The target is Immunity protein 50 from Pseudomonadota: MYWTDLPCNELMRRVFSTPPEVGYIDLFDIEMKRDGPTITINFDIIDTLPDKPPEKWGKDFNRCRIGLYCAGVTGVSISGILTSMSAKIEFYLREGNNRVIINGNDFSIDFMCQHIHLTGPSVYLSK

The starting design is a 70-residue minibinder: GLLDYMDEPRVEDYDSYEEILNELYSRLDWYKKMAKFHKGSSKHKEFLDLIEKAKVLIKKFEKKLAEENQ

Computed backbone of the complex, before any changes:
């Protein structure tokens, strides 16, 4: 499973010479709205950085931020208390019935969604 | 948030007008799906506006690509 298996992946394919594998993330936020329902998630991908950054990005970065826009959300389960930002993310992609699972040390997030697509990538320097 | 992933593609992030157009075609397809999905909510209007913006940008870059190929 590669991040480029998700819709809206054009910039992702541009800035990575090889498709980055889905694996570990550093989770920053999750937002759930009744309208849809929708879930948006923003996180950094772990253990990889863009190796073909556009010139305007420069080279002074150590983090890569991406996100998910998930619409038609059902079956939401959130448990535990987030004490670590690291988690493993997994996707089970089926047309109209996708599943997203995020497991951290003391938390889990699990939901189904009808539509899913990438947001980003972008880069920044974390001190 | 919703606005973060809807930013206009920056020319400097791509190698060609064709790459920018591929991004815009993909966004237009998704905006149409989301407009339909969110019918009856405030997000419907937001996605309709994004559809129109994407169409304008597509025409702009299609013209630039045609000029480049002359």
């Amino acid at each position: 499973m590669y991040w480029t298996d998700l819709p809206c992946n054009e910039l992702m394919r541009r800035v990575f010479s090889t498709p980055p594998e889905v694996g570990y993330i550093d989770l920053f936020d999750i937002e759930m709205k009744r309208d849809g329902p929708t879930i948006t998630i923003n996180f950094d991908i772990i253990d990889t950085l863009p190796d073909k950054p556009p010139e305007k990005w420069g080279k002074d970065f150590n983090r890569c931020r991406i996100g998910l826009y998930c619409a038609g959300v059902t079956g939401v389960s959130i448990s535990g208390i987030l004490t670590s930002m690291s988690a493993k993310i997994e996707f089970y992609l089926r047309e109209g019935n996708n599943r997203v699972i995020i497991n951290g040390n003391d938390f889990s997030i699990d939901f189904m969604c009808q539509h899913i697509h990438l947001t980003g990538p972008s880069v920044y320097l974390s001190k | 948030g919703l606005l973060d992933y809807m930013d206009e593609p920056r020319v400097e992030d791509y190698d060609s007008y064709e790459e920018i157009l591929n991004e815009l075609y993909s966004r237009l397809d998704w905006y149409k799906k989301m407009a339909k999905f969110h019918k009856g909510s405030s997000k419907h209007k937001e996605f309709l506006d994004l559809i129109e913006k994407a169409k304008v940008l597509i025409k702009k870059f299609e013209k630039k690509l045609a000029e480049e190929n002359q």

The site spans a set of target strands carrying Y69, A71, H115 and H117, a loop with D35 and G36, and a helical patch with E10, L11 and R14. The binder meets it with its N-terminal loop, its first helix and the beginning of its second. All structures and outcomes here are computed predictions, and none comes from an experiment. Each mutant is made from, and compared with, the best design so far, called the parent.

E23D shortens a glutamate in the binder's first helix that lies against target E10, a side chain of the same charge. Predicted affinity rises sharply, and the mutation is kept. D23 still sits against E10, but the binder shifts, bringing its D7 to target T119 and its S42 backbone to target D35. The like charges remain close, so the shorter side chain may simply allow a better fit.

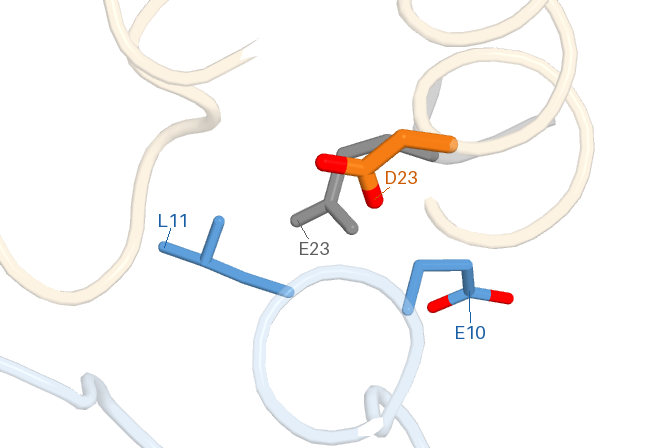
E23D beside target E10 and L11, with the old side chain in gray, the new one in orange and target residues in blue. Throughout, dashed lines are the polar contacts of just the one model drawn; a bond that most other predictions lack is treated as absent in the text.

The next mutant combines E19N, F37H and F47Y. In the parent, E19 forms a salt bridge with target R14, F37 covers target A71, G72, Q114 and H115, and F47 rests on target Y69. The predicted loss is large. The mutant cannot be placed reliably on the target, so there are no new contacts to interpret and no single mutation to blame.

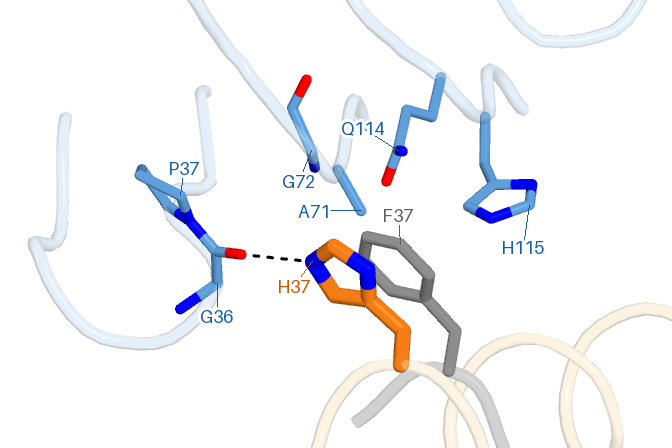
F37H, with target G36, A71, G72, Q114 and H115.

M6F, H38F and S42K come together. M6, in the binder's loop, grazes target T119, while H38 in the first helix hydrogen-bonds to target Y69 and S42 in the second to target D35. Predicted affinity is higher, and all three pass into the parent. In a shifted pose, F6 lies against target Y69 and H117, F38 covers target D35, G36 and A71, and K42 only brushes D35. Burying the new rings plausibly outweighs the lost hydrogen bonds, though this mutant cannot divide the credit.

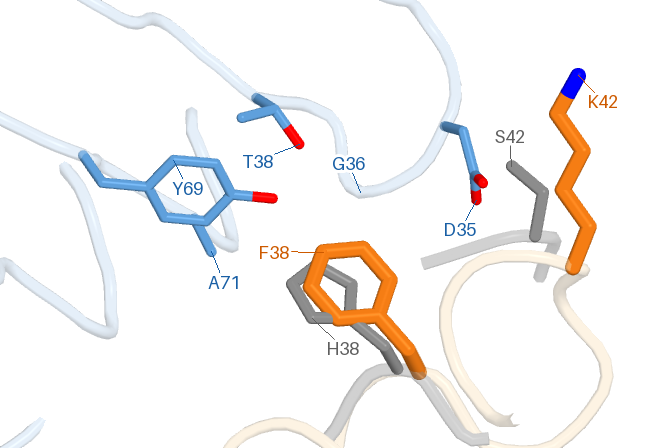
H38F and S42K, with target D35, G36, T38, Y69 and A71.

N22D, M34I and K43L alter both helices. N22 lightly touches target E10, M34 leans on target H115, and K43 hydrogen-bonds to target T38 and the D35 backbone. Together they are predicted to weaken binding greatly. D22 gains a salt bridge to target R14 and I34 stays on H115, but L43 only skims target G36, A71 and G72. The binder also shifts and its F6 leaves target Y69 and H117, which may add to the cost of losing the lysine's bonds.

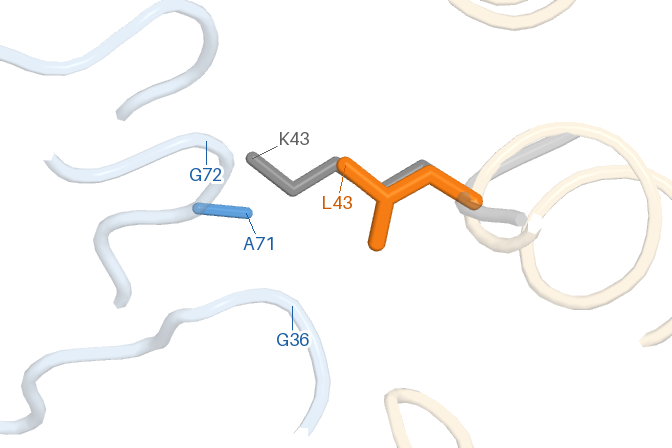
K43L near target G36, A71 and G72, with the old binder laid onto the new pose.

N22D is then made alone, charging the asparagine at the edge of target E10. Predicted affinity falls. D22 makes the same glancing contact, with no salt bridge this time, so repulsion from E10 is a reasonable guess. The drop is smaller than before, suggesting that M34I, K43L or both added harm.

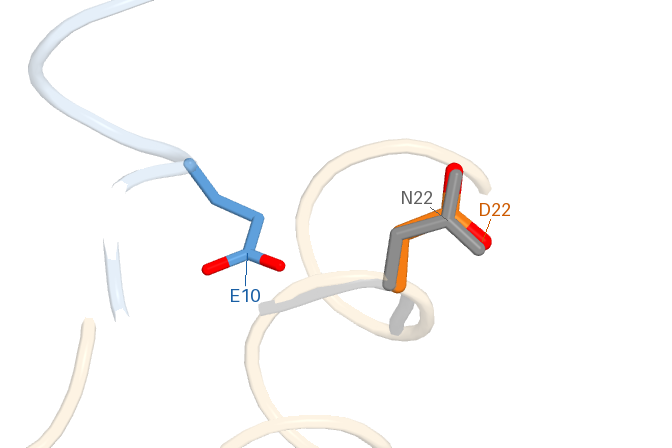
N22D beside target E10.

Y5W, F6N and S26L replace a tyrosine that hydrogen-bonds to target E31 and T40, the ring on target Y69 and H117, and a serine that hydrogen-bonds to target E10. Predicted affinity is much lower. W5 moves onto target Y69, H117 and T119, N6 finds no lasting partner, and L26 hardly reaches E10. Tryptophan takes over the surface F6 held, but apparently cannot make up for both that ring and the lost hydrogen bonds.

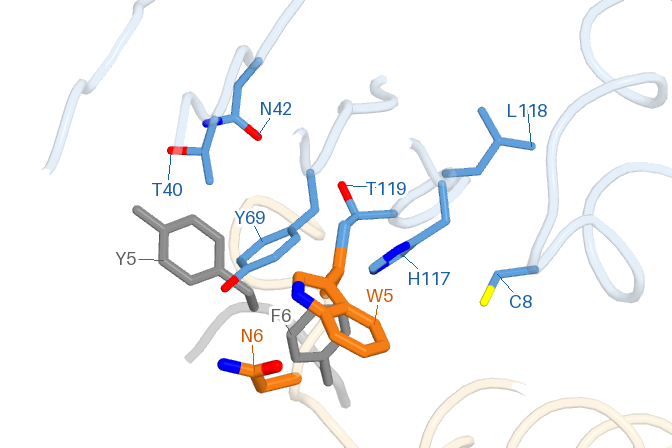
Y5W and F6N, with target T40, Y69, H117 and T119.

S41R changes a serine between the binder's helices that hydrogen-bonds to target D35. The result is a predicted loss. R41 bonds to the backbone of target G36, and it is binder K43 that gains a salt bridge with D35. Farther away, binder D13, Y14 and D15 each lose some packing, so fitting the long arginine may disturb the rest of the interface.

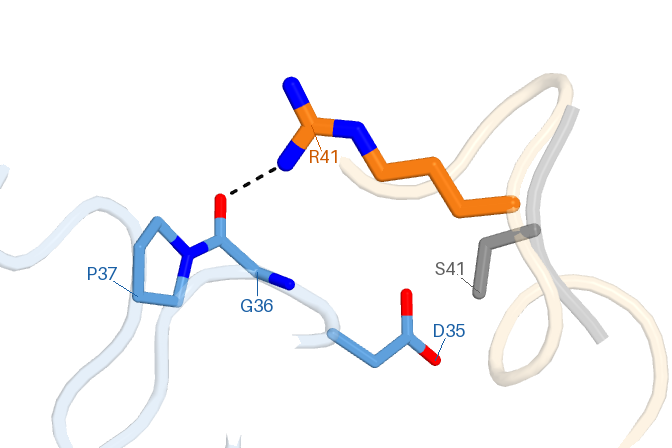
S41R, with target D35, G36 and P37.

D7P, K43P and K53R follow. Of the old residues, only K43 steadily engages the target, at D35 and T38. The trio is predicted to improve binding and is carried forward. P43 rests against target D35, while P7 and R53 make no lasting contact. Binder E19 gains a salt bridge with target R14, and binder D23 a hydrogen bond to the target E10 backbone. Prolines may stiffen the loop and the start of the second helix, but no mutation is isolated here.

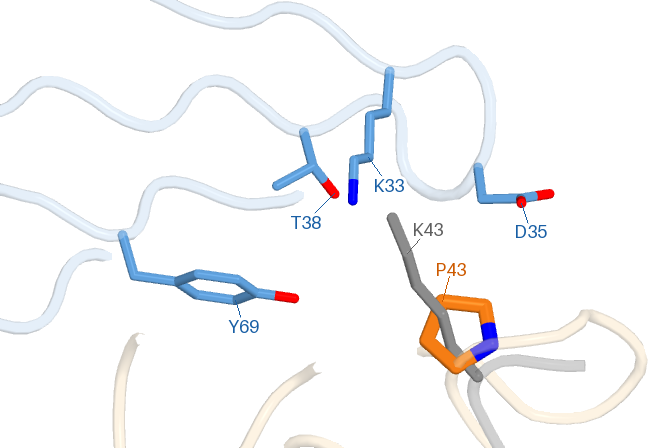
K43P, with target K33, D35, T38 and Y69.

R27V replaces a first-helix arginine that just reaches target N9. Predicted affinity falls steeply. V27 has no steady contact with the target, and the small contact changes do not explain so large an effect. Valine's branched side chain is poorly suited to helices, which might matter.

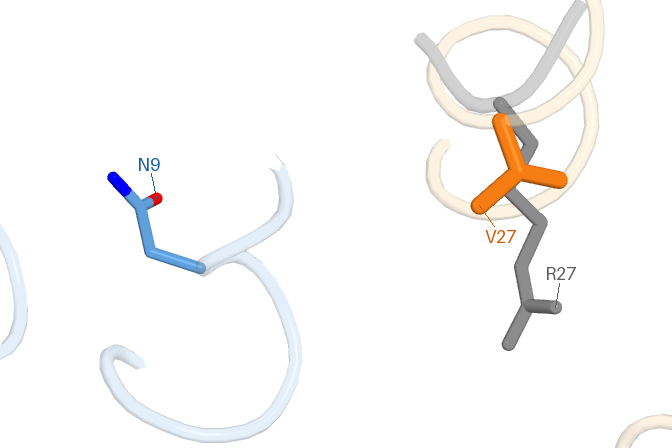
R27V near target N9.

Y14V changes the loop tyrosine that lies against target L11. It brings a large predicted loss. V14 gives up L11 and only grazes target R14, and binder D23 loses its bond to the target E10 backbone. Valine is hydrophobic, but probably too short to cover the leucine as the ring does.

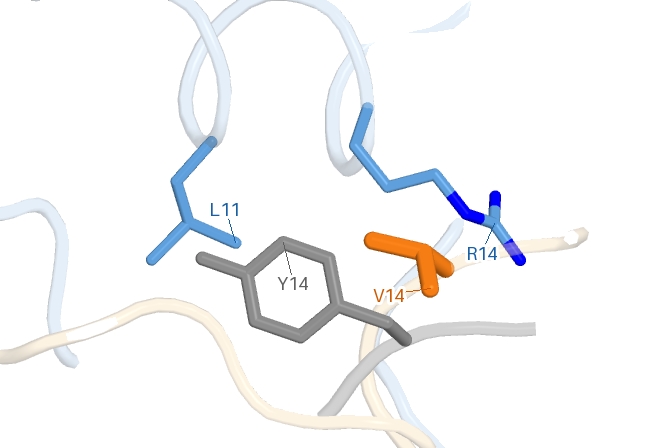
Y14V, with target L11 and R14.

F37N puts an amide in place of the ring spanning target G36, A71, G72 and H115. This is predicted to impair binding severely. N37 retains only H115. Glycine and alanine leave an open surface that a broad, nonpolar ring likely covers best, a reading consistent with the earlier mutant containing F37H.

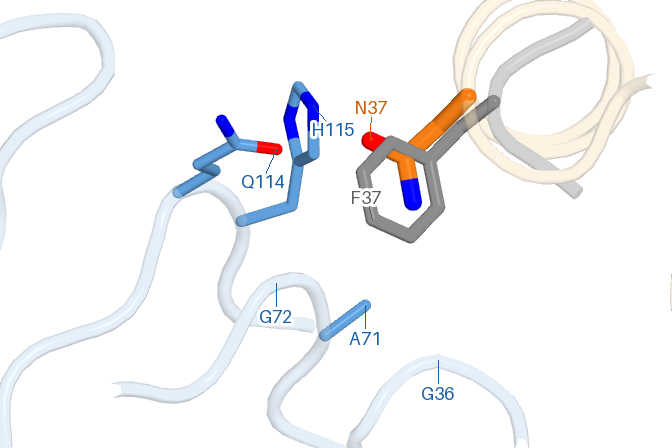
F37N, with target G36, A71, G72, Q114 and H115.

In the mutant with E19Y, W30S and S41Y, the outgoing residues are the glutamate paired with target R14, a tryptophan against target H117, and a serine now in faint contact with target D35. Predicted affinity is far lower. Y19 lies along R14 without a salt bridge, S30 hydrogen-bonds to H117, and Y41 brushes target D35 and G36. Losing the tryptophan's bulk is a plausible cause, but it cannot be separated from the other changes.

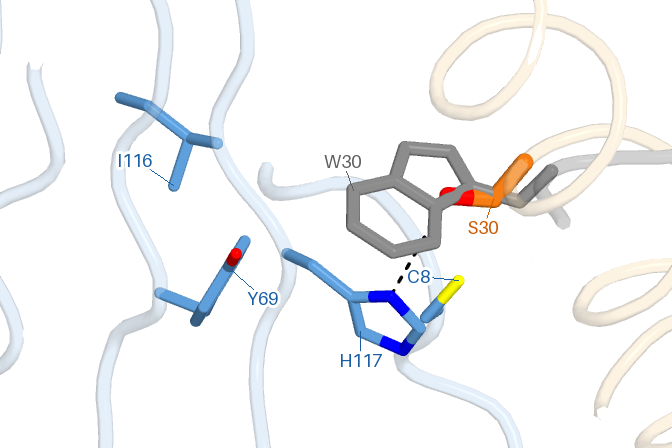
W30S, with target C8, Y69, I116 and H117.

L2F, F6R and K42R change two loop residues that share target Y69, with F6 also on H117, and a lysine at the fringe of target D35. The combination is predicted to weaken binding substantially. R42 forms a salt bridge with D35, but F2 and R6 merely graze target N42 and T119, respectively. The pose shifts, and binder Y5 loses its bond to target E31. The new charge pair seems a poor trade for the loop's hold on the strands.

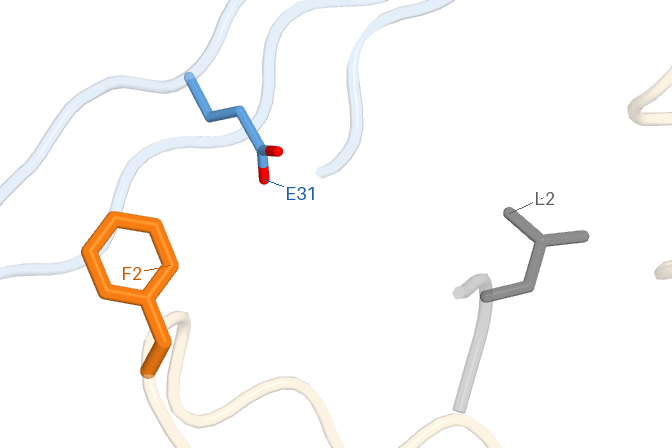
L2F near target E31, with the old binder laid onto the new pose.

D23N removes the charge from the aspartate that touches target E10 and hydrogen-bonds to its backbone. Predicted affinity is lower. N23 keeps both interactions, so the contacts offer no explanation. Since aspartate also beats glutamate, the position may favor short reach combined with a carboxylate, a good acceptor for a backbone hydrogen bond.

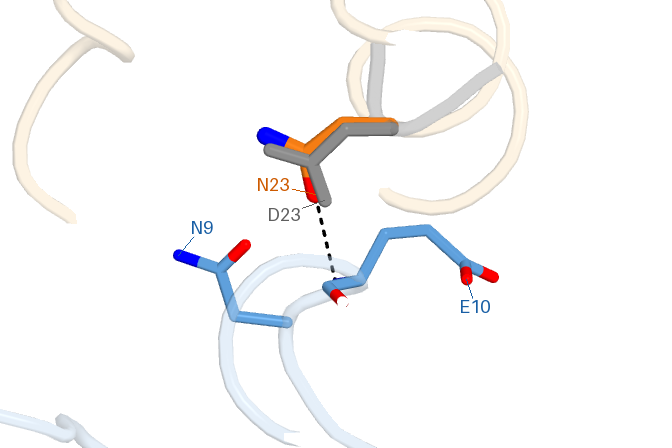
D23N, with target N9 and E10.

E19A trims the first-helix glutamate that forms a salt bridge with target R14. Predicted affinity is essentially unchanged, and the parent stays. A19 scarcely reaches R14, but binder Y14 now lies against it, and binder Y5 and K33 pick up target T119 and H115, respectively. Either these contacts compensate or the salt bridge contributes little.

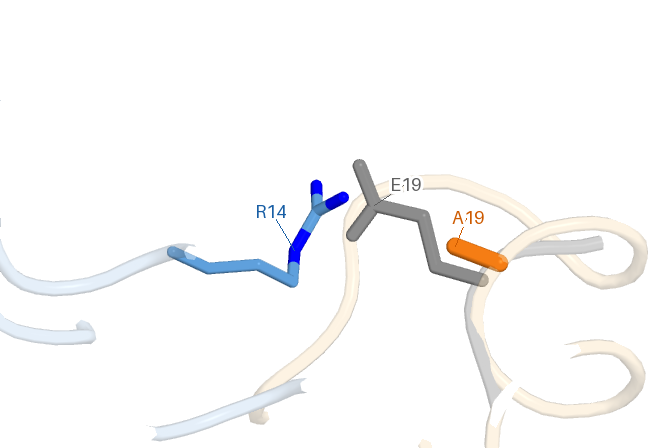
E19A beside target R14.

L2M, F6R and D15L all sit in the binder's loop, where L2 contacts target Y69, F6 contacts target Y69 and H117, and D15 pairs with target R14. Predicted affinity falls a long way. No dependable bound arrangement emerges, so the new contacts are unknown. Every mutant that replaces F6 with a polar residue fares badly, although each carries other mutations too.

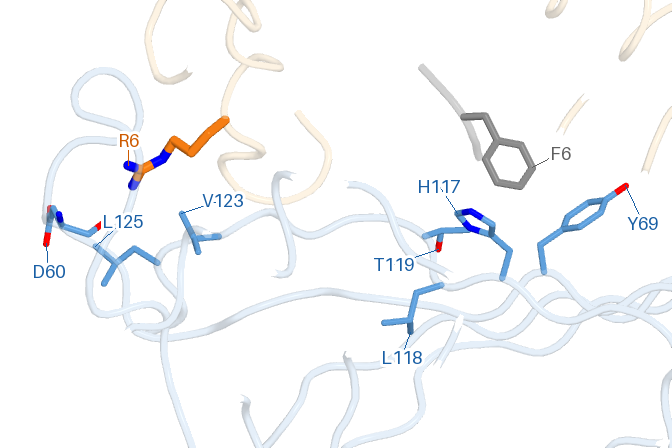
F6R near target Y69, H117 and T119, with the mutant laid onto the parent's pose.

F38Q exchanges the first-helix ring on target G36 and A71 for a flexible amide. The predicted loss is large. Q38 only skims target G36, T38, Y69 and A71, and its binder neighbor F37 loses G36 as well. This suggests that the patch prefers nonpolar cover, and that H38F contributed to the earlier predicted gain.

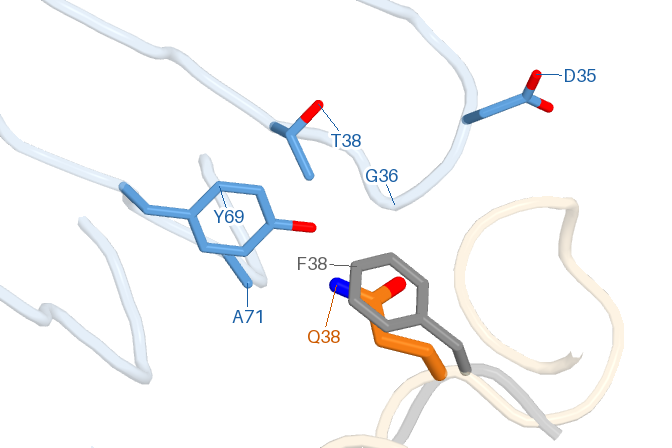
F38Q, with target D35, G36, T38, Y69 and A71.

The best design carries M6F, D7P, E23D, H38F, S42K, K43P and K53R, and its predicted affinity is far higher than that of the start, with a confidently modelled interface. Its sequence is: GLLDYFPEPRVEDYDSYEEILNDLYSRLDWYKKMAKFFKGSKPHKEFLDLIERAKVLIKKFEKKLAEENQ

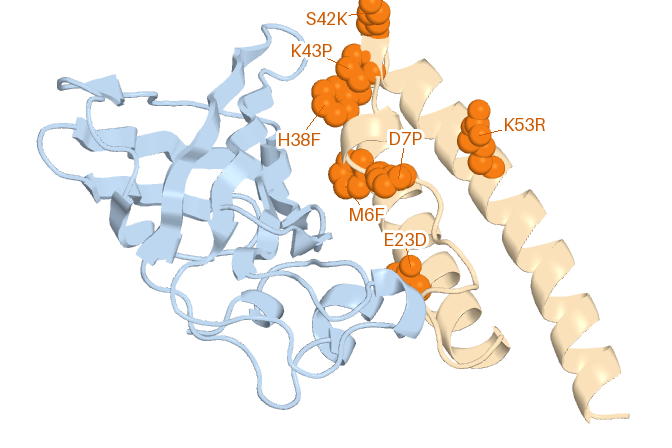
The final complex, with the target in pale blue, the binder in pale orange and side chains that differ from the start as orange spheres.

The predictions favor a binder that lays aromatic rings across this target. The clearest cases, each tested alone, are F37 and F38 over the target's G36 and A71 patch, and Y14 against target L11. Combined mutations point less directly to L2 and F6 on target Y69, W30 on target H117, and Y5 with its hydrogen bond to target E31. Beside target E10, binder position 23 does best with aspartate, while position 22 prefers asparagine to aspartate. Arginine is favored over valine at 27 and serine over arginine at 41, and prolines at 7 and 43 belong to a favorable combination.

The changes to avoid, by these predictions, are those that swap the interface rings for smaller or polar side chains. Salt bridges look like a weak substitute: the one from binder E19 can go at no apparent cost, and new ones do not rescue mutants that lose their packing on the target's strands.